# A nanobody against a CDC27 homolog, mutation by mutation

The surface this nanobody comes to cover is a patch of helices and loops, rich in acidic and polar side chains, on cell division cycle protein 27 homolog from Bdelloidea. The sequence shown may be one domain of that protein.

Target: MSVAIDSVKVYINQFIHNFDYVDAIFLAERLYAEVKNDESTYLLARTYYLSGDVNKSYWLLRNSSIEHVPAAKLLLAKCCFDTDKLHEAESILVGNCLSINTLALDDFVNDHGDQAAFALQLLAKVCEKSDRHQKASECYRKSLKLNPFLWSSFEALCRLGRYFKN

Starting nanobody: QVQLVESGGGLVQAGGSLRLSCAASGIISGFDYVAWYRQDPGKQRALVARIRKKGYIKYDDSVKGRFTISRDNAKNTVHLQMNSLKPEDTAVYYCNAYLDSTVTSYWGQGTQVTVSS

Structure prediction before any mutation:
């Protein structure tokens, strides 16, 4: 079973790399049906998302106990954002840390691990789309503190500057 | 392939202590985090303690001050020191390790902890 699983994952990733989402989905669905674990669940959800089927990715993740996987948590929040479920996206990203923007950067990094810069950027986008421009700006700044190469966070700060010149 | 093997579970009276150990076949310091989860009958697994490779530690509120997670990179092991045990700590405890580069979560087979009143 483990040898077959590893081989199947290689082919799924190869199909994704070559933009063959029809074959990637077919194989990922079969893997998920055979072995329901964190890895197969995330791989299928990711494949749905990349193929453009955000709703299938969302429902798979929402109905799975996979929130301990940082990449899956971020993907679920992305699905929420893409479908305009902004309060749900924020809830997933913030978790139990209601004060992330001021005193809790270390707690946010602890919760999101290596995904933290990207989680902050998405949280900033959620805040921006909700017209909370000061909070959005704070989240973009924190994302750049964790990853200075996030050009899109820097560009967003420049765009948001027009709201703070009163 | 990474394999995780738990040990140190058993029966203990309330107020006692146990030390759970988890031996890994892979390099434990390379994981983004290692953790202990518990599973009560009929429930989903719940986080007890987690330690990230950068040293951040998180505890469930019910075990703060009583349990201590640690890792020994030289011995490639993770430990959970469980003090002041209560009957509600009775559960199957699972060692967990997460590798972000492959988005892979590894689980042990679990070890039973039973705390008698």
């Amino acid at each position: 079973m483990s040898v077959a699983i590893d081989s199947v994952k290689v082919y799924i990733n190869q199909f994704i790399h070559n933009f063959d989402y029809v074959d990637a989905i077919f194989l990922a669905e079969r893997l998920y049906a055979e072995v329901k674990n964190d890895e197969s669940t995330y791989l299928l959800a990711r494949t749905y998302y990349l193929s453009g089927d955000v709703n299938k990715s969302y429902w798979l993740l929402r109905n799975s106990s996979i929130e301990h996987v940082p990449a899956a948590k971020l993907l679920l929040a992305k699905c929420c954002f893409d479908t305009d479920k902004l309060h749900e996206a924020e809830s997933i990203l913030v978790g139990n840390c209601l004060s992330i923007n001021t005193l809790a950067l270390d707690d946010f990094v602890n919760d999101h691990g290596d995904q933290a810069a990207f989680a902050l950027q998405l949280l900033a986008k959620v805040c921006e789309k909700s017209d909370r421009h000061q909070k959005a700006s704070e989240c973009y700044r924190k994302s750049l503190k964790l990853n200075p190469f996030l050009w899109s966070s820097f560009e967003a700060l420049c765009r948001l500057g027009r709201y703070f010149k009163n | 392939q990474v394999q995780l093997v738990e040990s140190g579970g058993g029966l203990v009276q309330a107020g006692g202590s146990l030390r759970l150990s988890c031996a890994a076949s892979g390099i434990i310091s390379g994981f983004d985090y290692v953790a202990w989860y518990r599973q009560d009958p009929g429930k989903q697994r719940a986080l007890v303690a987690r330690i990230r490779k950068k040293g951040y530690i998180k505890y469930d509120d019910s075990v703060k001050g009583r349990f201590t997670i640690s890792r020994d990179n030289a011995k490639n092991t993770v430990h959970l020191q469980m003090n002041s045990l209560k009957p509600e700590d009775t559960a199957v405890y699972y060692c967990n390790a997460y590798l972000d580069s492959t988005v892979t979560s590894y689980w042990g087979q679990g070890t039973q902890v039973t705390v008698s009143s």

Numbering is sequential along each chain, without an antibody scheme. Mutations are always in the binder, and each candidate is built from the best design so far. All structures and binding effects here are computed and would need confirming by experiment.

## 1. R52->G

R52 sits in CDR2, with no assignable contacts because the starting design has no reliable pose. With R52->G, predicted binding weakens. The variant also lacks a reliable pose, so contacts cannot explain the loss.

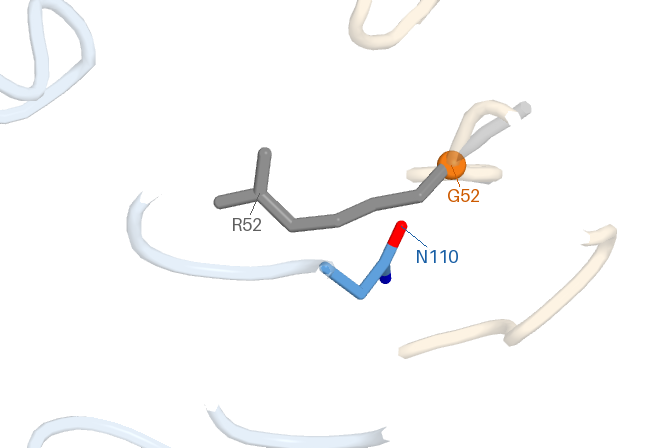
R52->G near target N110, with the old binder laid onto the new pose (old side chain gray, new orange, target blue). In every panel, a dashed line is a polar contact in that particular model; the text goes by what most predictions agree on, which may be fewer bonds.

## 2. D32->L, R52->L and V103->F

These mutations put hydrophobic side chains in CDR1, CDR2 and CDR3 respectively, where contacts are still unknown. Together they make the nanobody a worse predicted binder. Its placement stays uncertain, and no single mutation can be blamed.

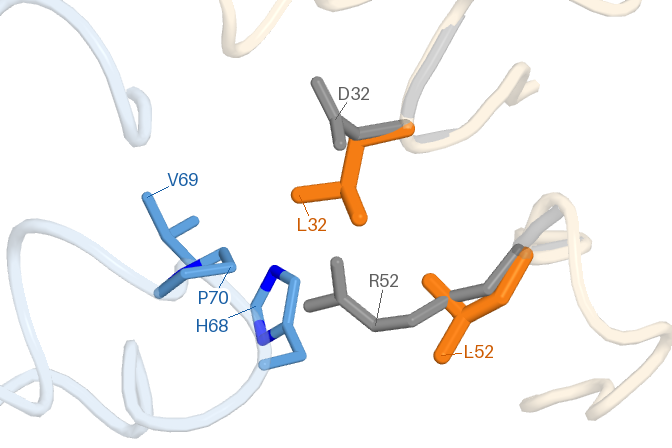
R52->L and D32->L near target H68, V69 and P70, with the old binder laid onto the new pose.

## 3. K58->L and S105->R

Neither K58 in CDR2 nor S105 in CDR3 has a defined partner. Against the starting design, this candidate loses in predicted binding. Again, no dependable pose explains why.

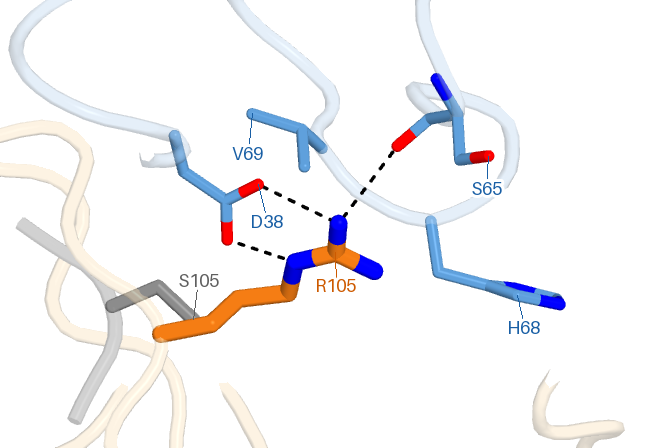
S105->R near target D38, S65, H68 and V69.

## 4. Y56->S and K58->R

Both residues lie in CDR2, with no known contacts. With this pair, predicted binding improves greatly, and the candidate becomes the best design so far.

A confident pose appears. S56 hydrogen-bonds to target N110 through both backbone and side chain. R58 forms a salt bridge with target D111, hydrogen-bonds to the backbone of N96, and lies against D107, N110 and D111. A small serine may let the loop approach, while arginine offers more hydrogen-bond donors than lysine, but the two share the credit.

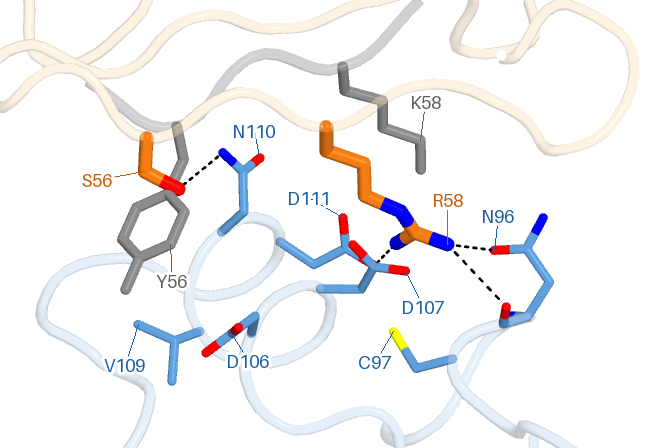
K58->R and Y56->S near target N96, D107, N110 and D111.

## 5. R52->E and R58->S

R52 rests on target N110 and hydrogen-bonds to the backbones of N110 and D111, while R58 holds its salt bridge. These mutations make the nanobody bind far worse in the prediction, and the pose becomes unreliable. Trading two positive charges for a negative one probably suits this acidic patch poorly.

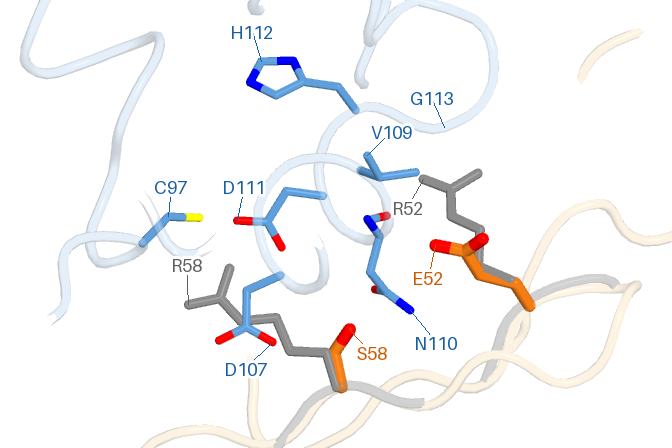
R52->E and R58->S near target D107, N110 and D111, with the variant laid onto the earlier pose.

## 6. V103->M

V103 in CDR3 nestles against target Y42. Compared with the best design so far, V103->M falls far behind in predicted binding. No trustworthy pose remains. Methionine is also hydrophobic, so valine's compact, branched shape may be what counts.

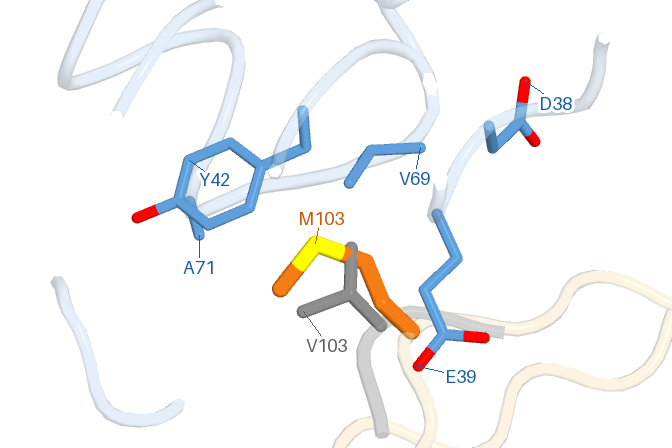
V103->M near target E39, Y42 and V69.

## 7. Y33->F and R52->D

Y33 in CDR1 hydrogen-bonds to the backbone of target H68, and R52 to those of N110 and D111. With both mutated, predicted binding weakens sharply and the pose is lost. Neither new side chain can donate a hydrogen bond, so either could be responsible.

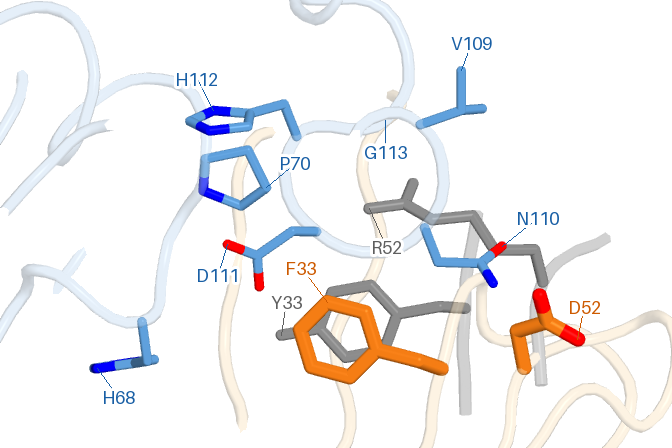
R52->D and Y33->F near target H68, N110 and D111.

## 8. Y33->R

Here Y33, the partner of target H68, changes alone. Arginine makes the nanobody a much poorer predicted binder, without a settled pose. Positive charge is evidently not welcome everywhere: this position may need a hydroxyl held in place by a rigid ring.

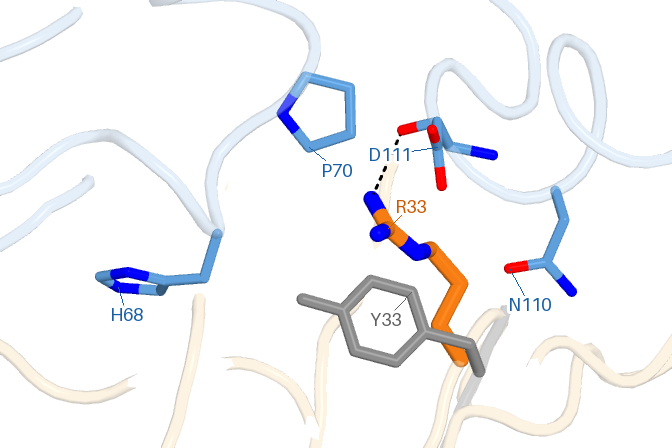
Y33->R near target H68, P70, N110 and D111.

## 9. R52->T

This mutation isolates R52 and its bonds to the target backbone at N110 and D111. The predicted comparison strongly favors the best design so far. The variant has no reliable pose, perhaps because threonine lacks arginine's reach and charge.

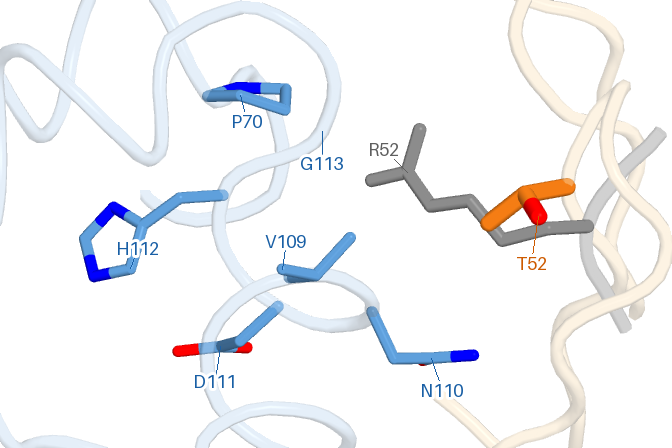
R52->T near target N110, D111 and G113.

## 10. L99->K

L99 in CDR3 makes no lasting contact with the target. With L99->K, predicted binding improves, and the mutation is carried forward. K99 has no steady partner either, so contacts do not explain the gain. Long-range attraction to the acidic surface is one possibility.

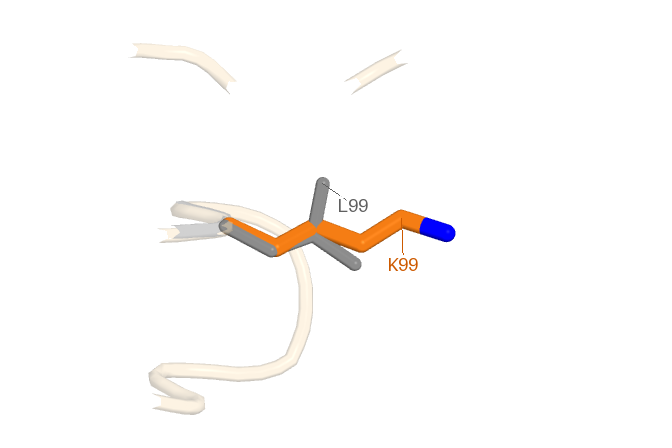
L99->K, with no target residue close enough to be drawn.

## 11. G30->A, V34->L and D100->E

G30 and V34 in CDR1 have no steady target contacts, while D100 in CDR3 sits near a like charge, target D114. The trio makes the nanobody bind better in the model, and all three are kept.

A30 and L34 still have no steady partners, but E100 hydrogen-bonds to target Q115. Its extra methylene may move the charge away from D114, although indirect help from the CDR1 mutations cannot be excluded.

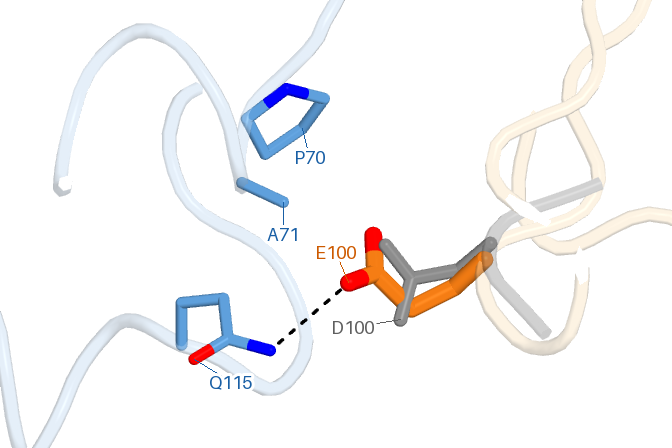
D100->E near target P70, A71 and Q115.

## 12. R58->S and T102->H

R58 now forms salt bridges with both target D107 and D111, while T102 in CDR3 only grazes target E39. Set against the best design so far, this candidate is predicted to bind far worse.

H102 still just brushes E39. S58 touches only target N110, giving up both salt bridges and the bond to N96, which is the likelier cause.

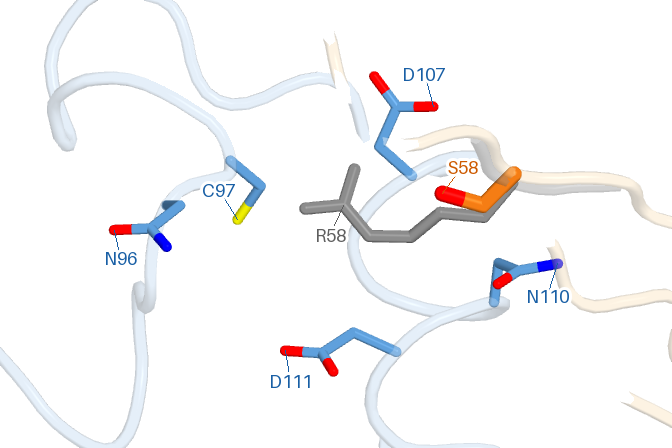
R58->S near target N96, D107, N110 and D111.

## 13. R52->Y

R52 retains its backbone bonds and lies against target N110 and G113. With R52->Y, predicted binding drops steeply and the pose becomes uncertain. Since large and small replacements both fail, the site probably needs arginine's charged, multiple-donor tip.

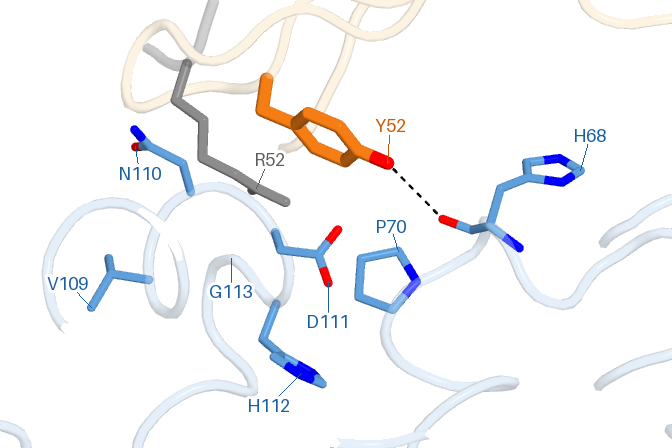
R52->Y near target N110, D111 and G113.

## 14. D32->E, E100->M and S105->R

D32 sits near the like-charged target D114, while E100 and S105 hydrogen-bond to target Q115 and D38 respectively. These mutations make the nanobody bind much worse in the prediction, with no dependable pose. Methionine cannot replace glutamate's hydrogen bond, and arginine may be too bulky at 105, but their effects cannot be separated from that of E32.

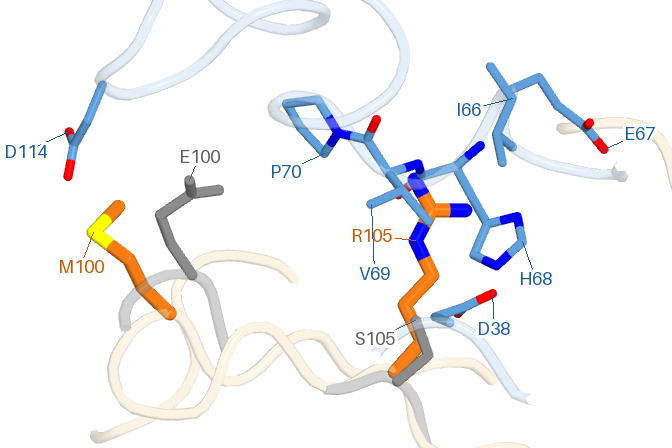
S105->R and E100->M near target D38, H68 and D114, with the variant laid onto the earlier pose.

## 15. S56->G

S56 holds target N110 with two hydrogen bonds. In predicted binding, the best design so far beats S56->G by a wide margin.

G56 hardly reaches N110, and its neighbors adjust. Binder R50 shifts its bond to the backbone of N110, binder I57 gains a backbone bond to N110, and E100 settles against target Q115. Meanwhile R52 leaves target G113 and R58 loses its bond to N96. Glycine probably both removes an anchor and loosens the loop.

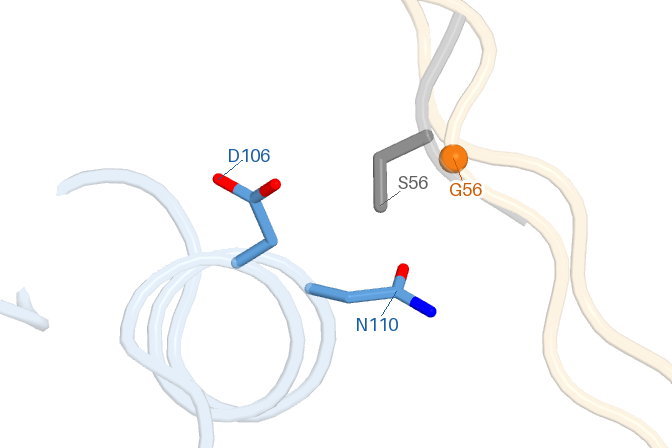
S56->G near target D106 and N110.

## 16. S56->A and Y98->L

S56 bonds to target N110, and Y98 in CDR3 covers target V69 and P70. With both mutated, predicted binding weakens.

A56 keeps only the backbone bond, and L98 touches only V69. Binder Y33 trades its bond to target H68 for contacts with P70 and N110, R52 loses its bond to N110, and D32 no longer sits close to target D114. Alanine may preserve the loop better than glycine, but either the missing hydroxyl or the missing ring could cause the decline.

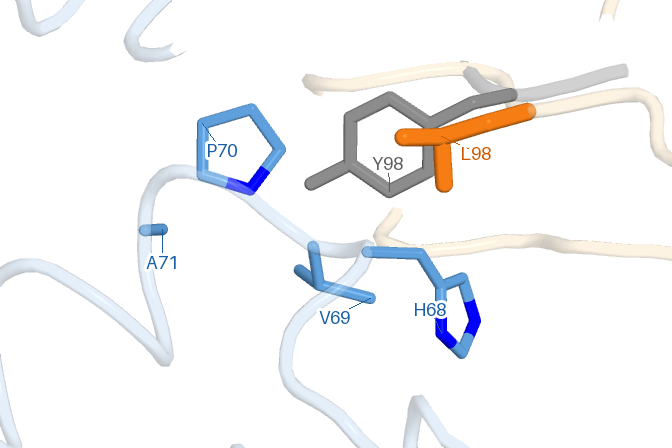
Y98->L near target H68, V69, P70 and A71.

## 17. R58->D and V103->H

R58 pairs with target D107 and D111, and V103 rests on target Y42. The mutations make the nanobody a far weaker predicted binder, with no reliable pose. D58 would face two like charges, and histidine may fit poorly in valine's place, so both could contribute.

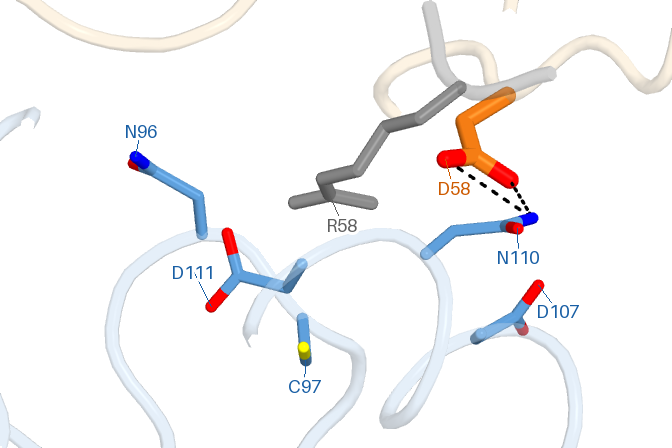
R58->D near target N96, D107, N110 and D111.

## What this target wants from a binder

The best design overall is candidate 11, carrying G30->A, V34->L, Y56->S, K58->R, L99->K and D100->E. It has a confident modelled interface and is predicted to bind far better than the start.

Final nanobody: QVQLVESGGGLVQAGGSLRLSCAASGIISAFDYLAWYRQDPGKQRALVARIRKKGSIRYDDSVKGRFTISRDNAKNTVHLQMNSLKPEDTAVYYCNAYKESTVTSYWGQGTQVTVSS

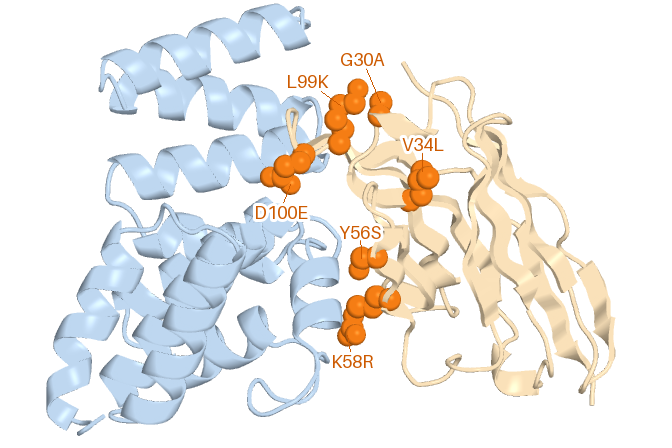
The final complex, with the target pale blue, the binder pale orange and side chains that differ from the start as orange spheres.

The predictions favor a positively charged, donor-rich CDR2 around target D107, N110 and D111. That means arginine at 52 for the target backbone, serine at 56 for N110, and probably arginine at 58 for the two aspartates. Binder R50, never mutated, also engages N110 and D111.

Elsewhere they favor tyrosine at 33 for target H68 and compact valine at 103 for target Y42. Y98 on target V69 and P70, E100 on Q115, and S105 on D38 look useful, though none was tested alone. Framework Y37 and W107 add untested packing against target H68, and lysine at 99 helps without steady contact.

The predictions argue against acidic or neutral replacements at 52 and 58, glycine at 56, longer side chains at 103, and assuming that an arginine will help anywhere simply because the surface is acidic.